# Substitutions in a minibinder against a HEAT repeat protein

A tryptophan sat in the middle of the helical surface chosen as the binding site, with a leucine, glutamates and an arginine close by. The target was a HEAT repeat domain-containing protein from an Anaerolineae bacterium, possibly a single domain of it.

Target sequence: MPQATMNKDIHALMIDLDDKDIKVRQRARQTLTAIGPPAVPQLINALYDPRDQIRWQSALILGHIGDGAAAPALVKILEDEALEVRWRAAESLAELECQALVPLLRALIHHPESPWLREGAHHALRILIIKSDLGELIKPILKAFDAIEPTITIPIAAATALQKLNQRDAQNVKY

Starting binder, 64 residues: MRSKLKVTLTDADIEMIRAAADFKYSYFENADDPDRPILVIRLFDEDGDESEDPLFVLSDKPLR

Predicted complex (target, then binder):
């Protein structure tokens, strides 16, 4: 499919996300999901739409596509003013599985004072520990959320986990 | 947070859950009121499509 034609098709589907007819909106979401990674840039842009329903649908579709390129943007949306959008972003980050982990860890290190970020990251990590074999990396972070001063313990635990992740990558063992 | 949480569903909430082909739930911490986490219920139709209207149910107020 030519790139210029695909971009026009994606743009039209993005407009359909605001259609008054729920069936048109549902079809647009299904089609954007099926298109996959080519739709990701326009969906990331839509995470900043002034309409919370568009931000919500964009976060949903990005999770369904599963392209980790969306993870940094979804982490920023954990601080959205709309509760439903924050929750959806956390769910979608969990759907990105291991691809969401580094962006989540970086945000916890750099913004330890943000209650909405902690709330959303906590939610995503609780799902990730169930859905993946990352329990050894995630469990200490979850413990830090339960500590007396989570604004101190969480960034320390996140930094430790990131360091362990980098060590695993550096030990590129082949058989 | 080891305390028992209590959540009260409205009749409208129950009707929406019964009308769905499937549902999933979890709680979401409430940074604005940490003592009252929110139960979030995702609703799915027969085609597996997720509803645009998940249920957000604020947990009951704890005893003082």
């Amino acid at each position: 499919m030519p790139q210029a034609t695909m971009n026009k098709d994606i743009h039209a589907l993005m407009i359909d996300l605001d259609d008054k007819d729920i069936k048109v909106r549902q079809r647009a979401r299904q089609t954007l999901t099926a298109i996959g990674p080519p739709a990701v840039p326009q969906l990331i842009n839509a995470l900043y739409d002034p309409r919370d329903q568009i931000r919500w649908q964009s976060a949903l579709i990005l999770g369904h596509i599963g392209d980790g390129a969306a993870a940094p943007a979804l982490v920023k949306i954990l601080e959205d003013e709309a509760l439903e959008v924050r929750w959806r972003a956390a769910e979608s980050l969990a759907e990105l599985e291991c691809q969401a982990l580094v962006p989540l860890l970086r945000a916890l290190i750099h913004h330890p004072e943000s209650p909405w970020l902690r709330e959303g990251a906590h939610h995503a990590l609780r799902i990730l520990i169930i859905k993946s074999d990352l329990g050894e990396l995630i469990k200490p972070i979850l413990k830090a959320f339960d500590a007396i001063e989570p604004t101190i313990t969480i960034p320390i635990a996140a930094a430790t986990a990131l360091q362990k992740l980098n060590q695993r990558d550096a030990q590129n063992v082949k058989y | 947070m080891r305390s028992k949480l209590k959540v009260t569903l409205t009749d409208a909430d129950i009707e929406m859950i019964r009308a769905a082909a499937d549902f999933k739930y979890s709680y979401f911490e409430n940074a604005d009121d940490p003592d009252r986490p929110i139960l979030v219920i995702r609703l799915f139709d027969e085609d597996g499509d997720e509803s645009e209207d998940p249920l957000f149910v604020l947990s009951d107020k704890p005893l003082r």

All structures and binding outcomes here were computed, and none was measured. Each variant was built on the best design so far, the current lead, and compared with it.

## 1. E50→A and S51→R

In a binder loop, E50 formed a salt bridge with target R88, while S51 grazed target W56. Replacing both was predicted to be strongly deleterious. No reliable binding arrangement emerged. Removing an acid and adding a base near a target arginine may have been electrostatically unfavorable.

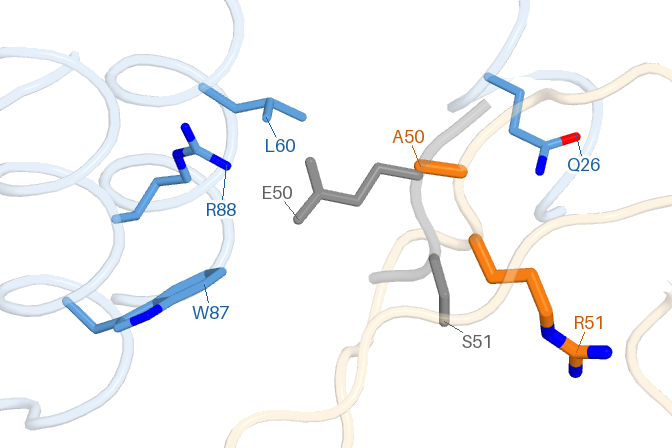
E50→A and S51→R near target L60, W87 and R88, with old side chains in gray, new ones in orange and target residues in blue. Dashes in these pictures mark polar contacts in a single prediction; the text follows the consensus of the predictions, so the two can differ.

## 2. R42→L and E52→I

Binder R42, on the second strand, lay against target W87 and paired with E91 and E95, close to the like-charged R88. Binder loop residue E52 formed salt bridges with target R25 and R29. The variant came out far behind in the prediction and could not be placed with confidence. Neither hydrocarbon side chain could replace a salt bridge, a plausible cost on this charged surface.

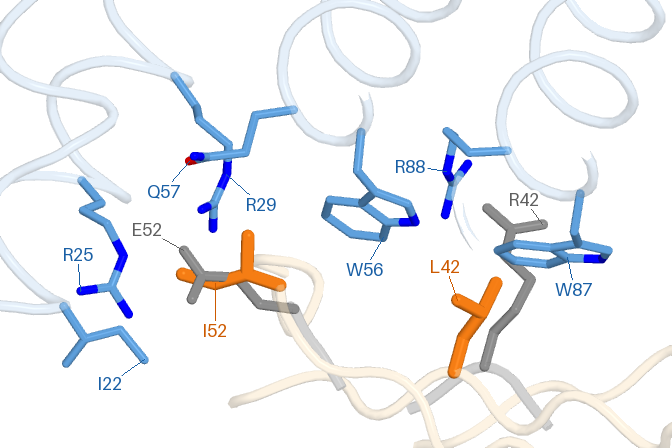
R42→L and E52→I beside target R25, R29, W87 and R88.

## 3. N30→R and F56→N

Binder N30 only brushed target E119, whereas F56, on the third strand, rested against target L83, E84 and W87. The substitutions were predicted to weaken binding greatly, leaving the complex uncertain. A small polar asparagine probably covered this largely nonpolar patch poorly, although its effect was not isolated.

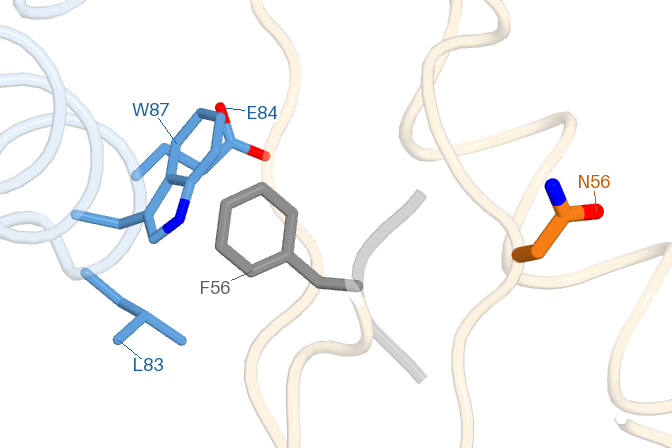
F56→N by target L83, E84 and W87, with the variant laid onto the earlier design's pose.

## 4. F28→Y and R42→Q

Binder F28, on the first strand, nestled among target L83, W87, E119, G120 and H123. Binder R42 had its salt bridges to target E91 and E95, but also its proximity to R88. This pair was predicted to be beneficial, and the variant became the current lead.

Y28 kept the ring contacts and added a hydrogen bond to the backbone of target G120. Q42 stayed against target W87 and hydrogen-bonded to R88. Meanwhile, binder E50 left R88 to touch target L60 and hydrogen-bond to H64. The added hydroxyl, relief of charge repulsion, or both could have accounted for the gain.

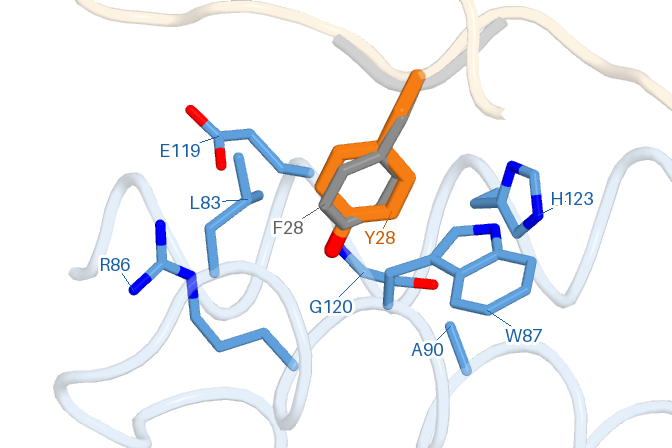
F28→Y among target L83, W87, E119, G120 and H123.

## 5. E29→L and V40→A

Binder loop residue E29 touched target E119 and hydrogen-bonded to H122, and V40, on the second strand, met target W87. The variant fell far behind the current lead in the prediction. L29 touched both E119 and H122 without the hydrogen bond, and A40 still reached W87. The lost bond or thinner coverage of the tryptophan may have contributed, but these modest changes did not clearly explain so large a drop.

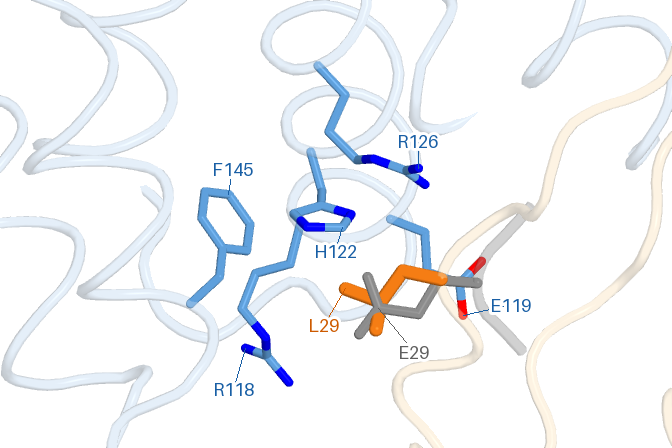
E29→L near target E119, H122 and R126.

## 6. Y28→W, Q42→R and E52→D

Binder Y28 hydrogen-bonded to the target G120 backbone, Q42 hydrogen-bonded to target R88, and E52 paired with target R25 and R29. Together, the substitutions were predicted to weaken binding.

W28 extended to target R86 and A90 and bonded to E119 instead of G120. Binder D52 kept both salt bridges, R42 paired with target E91 but again sat near R88, and binder E50 lost target L60 and H64. The renewed repulsion may have outweighed the larger ring's added contacts.

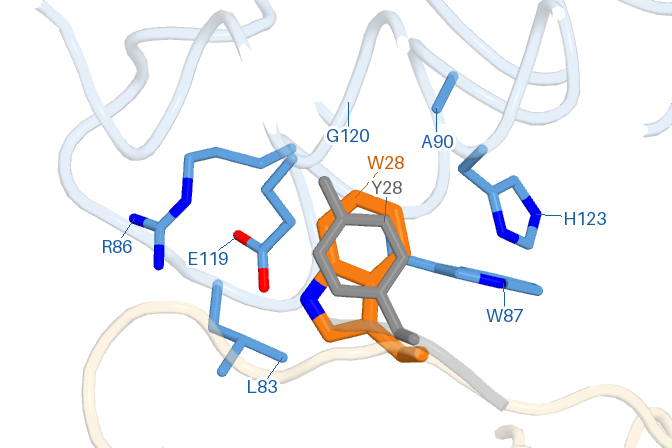
Y28→W among target L83, R86, W87, A90, E119 and G120.

## 7. E29→Y, Q42→E and E52→D

Binder E29 and Q42 hydrogen-bonded to target H122 and R88, respectively, and E52 bridged to target R25 and R29. The combination was predicted to be highly deleterious, with no dependable model of the complex. An acid at binder position 42 might have been repelled by target E91 and E95, though the other substitutions could also have been responsible.

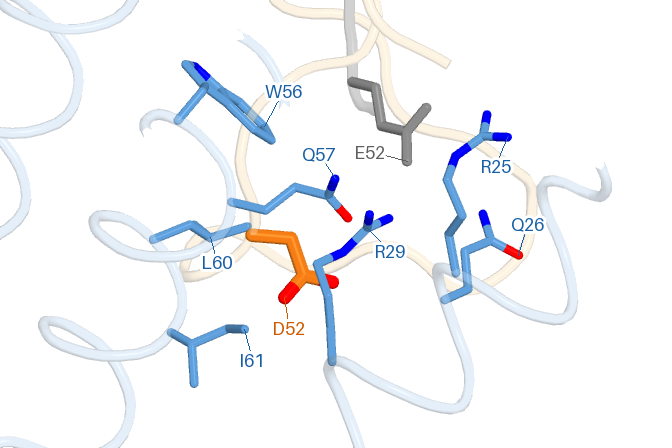
E52→D near target R25, R29 and W56, with the variant laid onto the earlier design's pose.

## 8. E29→W and L55→I

Binder E29 lay by target E119 and bonded to H122, while L55, on the third strand, had no persistent target contact. The variant came out ahead in the prediction, and both substitutions were carried forward.

W29 spread across target R118, E119, H122 and F145, and I55 still made no lasting contact. Binder Y27 gained a backbone hydrogen bond to target H123, and A31 met target P115. The broad indole ring plausibly helped by covering more surface, but an indirect effect of I55 could not be excluded.

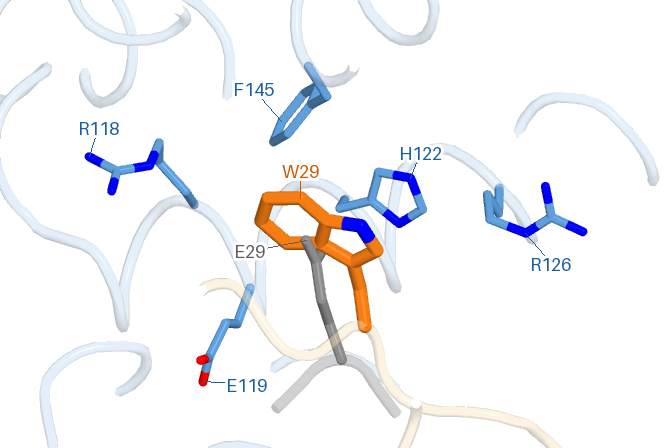
E29→W beside target R118, E119, H122 and F145.

## 9. W29→R and E50→Q

Binder W29 covered target R118, E119, H122 and F145, and E50 touched target L60 and bonded to H64. This variant was predicted to weaken binding.

Binder R29 kept target E119 and H122 and formed a salt bridge with D146. Binder Q50 switched to target R88, which lost its hydrogen bond to binder Q42. The new salt bridge apparently did not make up for the changes at both sites.

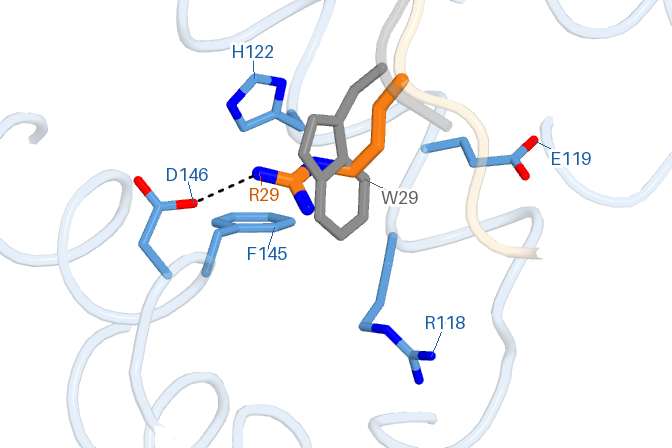
W29→R near target E119, H122, F145 and D146.

## 10. Y27→S and F56→W

Binder Y27 hydrogen-bonded to target H123 through its backbone, and F56 lay against target L83, E84 and W87. The prediction put this variant far behind.

S27 kept the backbone bond and added a hydrogen bond to target R126, while binder W56 touched the same residues as the phenylalanine. These contacts did not explain the loss. The tyrosine may have supported the binder's fold, or the larger ring at 56 may have fitted poorly.

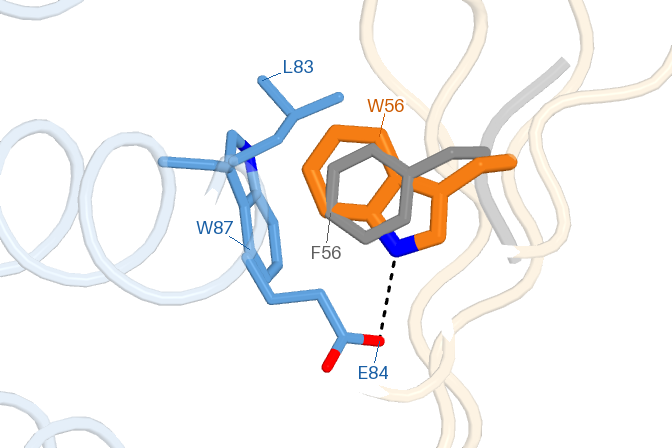
F56→W against target L83, E84 and W87.

## 11. Y28→G and F56→W

Binder Y28 occupied the space between target L83, W87, G120 and H123, and F56 also met L83 and W87. Changing both was predicted to be strongly deleterious, and no credible binding mode was found. Glycine probably left that space empty and loosened the strand, though the tryptophan at binder position 56 remained a suspect too.

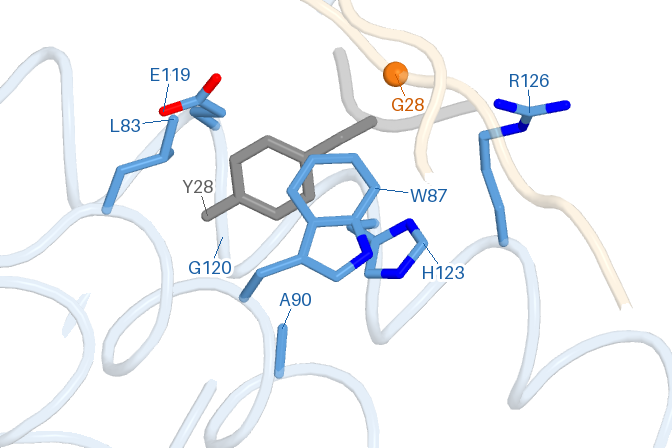
Y28→G among target L83, W87, G120 and H123.

## 12. Y28→F, W29→E and Q42→R

Binder Y28 bonded to target G120, W29 covered the patch around target H122, and Q42 bonded to target R88. Returning all three to their starting residues was predicted to weaken binding substantially.

F28 kept the ring contacts without the hydrogen bond, and binder E29 bonded to target H122. R42 regained target E91 and E95 but also its closeness to R88, and binder Y27 lost its bond to target H123. The restored salt bridges seemingly could not offset the repulsion and lost contacts.

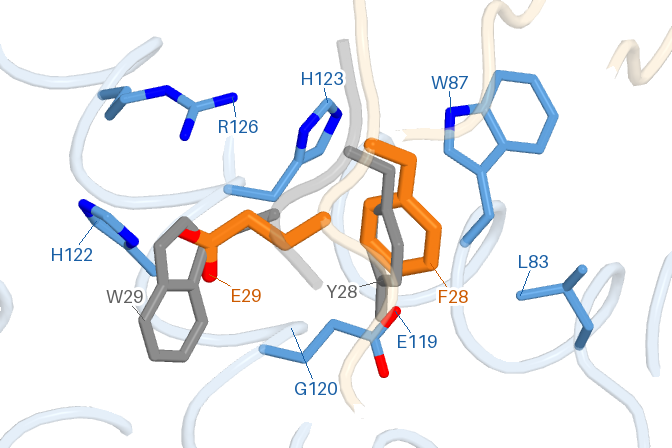
Y28→F and W29→E near target W87, G120, H122 and H123.

## 13. Y28→F and W29→D

Binder Y28 again started with its bond to target G120, and W29 with its contacts to target R118, E119, H122 and F145. This pair was predicted to be neutral, so the current lead was retained.

F28 lost the hydrogen bond, but D29 bonded to target H122 and formed a salt bridge with R126, perhaps in compensation. Neither the hydroxyl nor the indole therefore seemed indispensable. The contrast with variant 12 pointed toward R42 as a liability, although glutamate versus aspartate at 29 also differed.

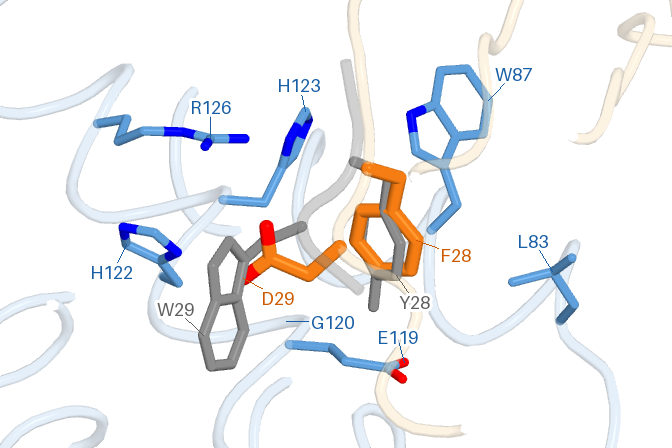
Y28→F and W29→D near target G120, H122, H123 and R126.

## 14. Y28→F, V40→W and E50→L

Binder Y28 and V40 both touched target W87, and E50 engaged target L60 and H64. The variant came out far behind in the prediction, without a trustworthy placement. Since F28 had been tolerated in variant 13, crowding of W87 by the bulky W40 or loss of the acid at 50 seemed likelier causes.

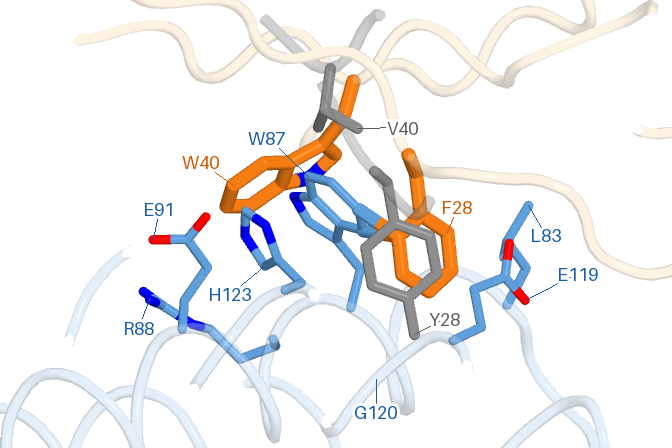
Y28→F and V40→W around target L83, W87, R88 and H123.

## 15. N30→H, E52→Q and F56→K

Binder N30 made only glancing contact with target E119. E52 paired with target R25 and R29 and touched Q53 and W56, and binder F56 covered target L83, E84 and W87. The substitutions were predicted to be severely deleterious, and the binder's position was unresolved. Neutralizing the acid and putting a charge on the nonpolar patch could each have been costly.

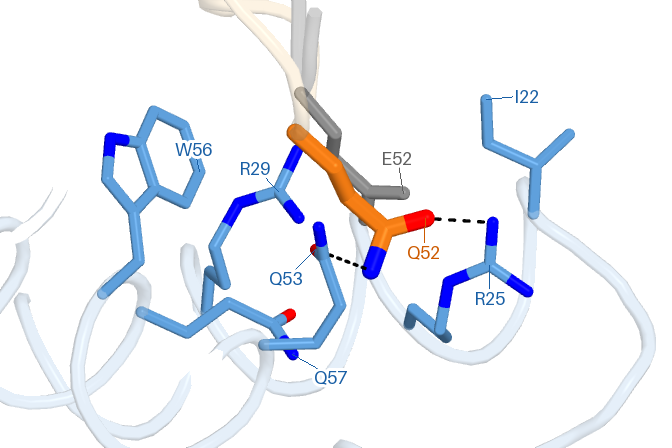
E52→Q near target R25, R29, Q53 and W56.

## 16. Y28→H and E50→N

Binder Y28 sat between target L83, W87, G120 and H123, while E50 reached target L60 and H64. This variant was predicted to weaken binding sharply and gave no reliable complex. The smaller, more polar histidine may have filled the space poorly, and asparagine lacked both the reach and the charge of glutamate.

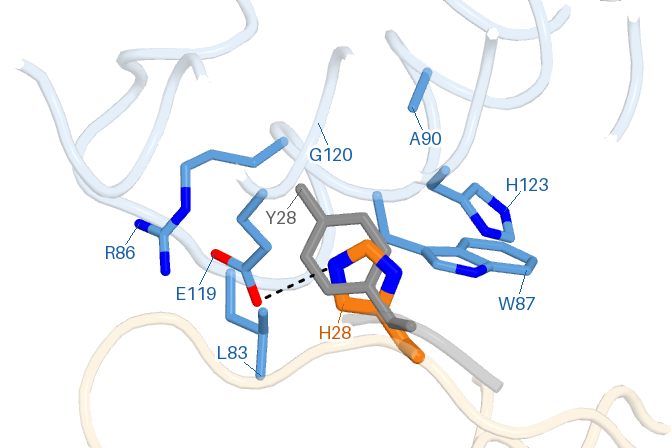
Y28→H among target L83, W87, G120 and H123.

## 17. N30→K, D53→N and R64→D

Binder N30 skimmed target E119, and neither D53, in a loop, nor the terminal R64 contacted the target consistently. The combination was predicted to strengthen binding and became the current lead.

K30 still only skimmed E119, and N53 and D64 made no lasting contacts. Binder W29 shifted to target R126, leaving R118, E119 and F145, and binder D32 approached the like-charged E119. The contacts offered no clear explanation, so an indirect effect on loop shape or charge distribution was possible.

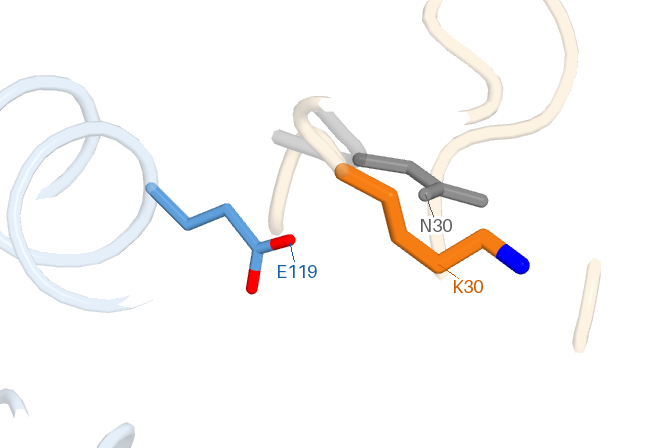
N30→K beside target E119.

## 18. Y27→S and D35→S

Binder Y27 made backbone hydrogen bonds to target H123 and R126, while loop residue D35 had no regular target partner. The pair was predicted to be strongly deleterious, and the binding arrangement became uncertain. Serine could in principle make the same backbone bonds, so, as in variant 10, the tyrosine may have been needed to support the strand. Neither variant tested it alone.

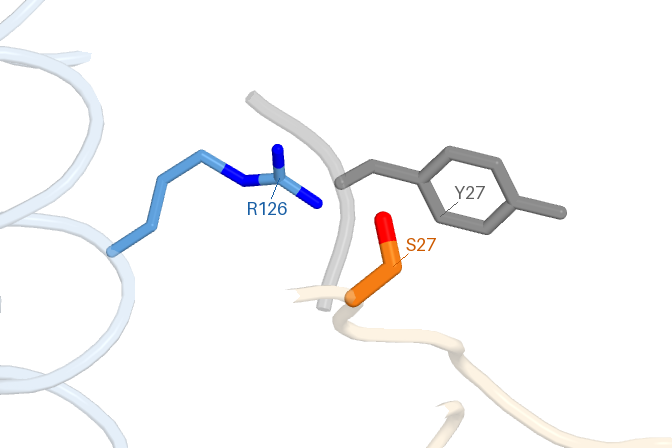
Y27→S near target R126.

## The final design and what the target favors

Variant 17 was the best overall, far ahead of the start in the prediction and with a confidently modelled interface. It carried F28→Y, E29→W, N30→K, R42→Q, D53→N, L55→I and R64→D.

Final sequence: MRSKLKVTLTDADIEMIRAAADFKYSYYWKADDPDRPILVIQLFDEDGDESENPIFVLSDKPLD

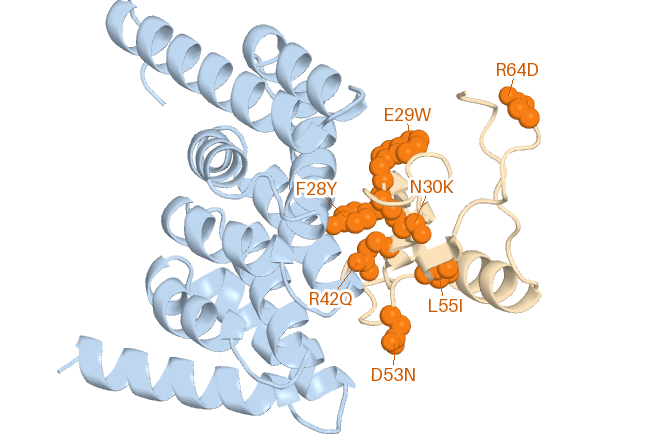
The final complex, with the target in pale blue, the binder in pale orange and side chains that differ from the start as orange spheres.

The predictions favored a nonpolar cover over target L83 and W87, built from tyrosine or phenylalanine at binder position 28, V40, P54 and F56. Beside it, they favored a neutral glutamine at binder position 42, able to hydrogen-bond to target R88. Binder position 29 accommodated either tryptophan or aspartate against target H122 and R126, and the backbones of binder Y27 and A31 secured this edge through target H123, R126 and E119.

On the other side, the predictions favored keeping the binder's acids: E52 for target R25 and R29, E50 for H64, and D45 and D49, never varied, for Q26 and Q30. They disfavored variants with glycine or histidine at binder position 28, serine at 27, a smaller or bulkier residue at 40, a charge at 42, no acid at 50 or 52, or any tested replacement for F56. Because substitutions always came in groups, these preferences remained inferences from the computed outcomes.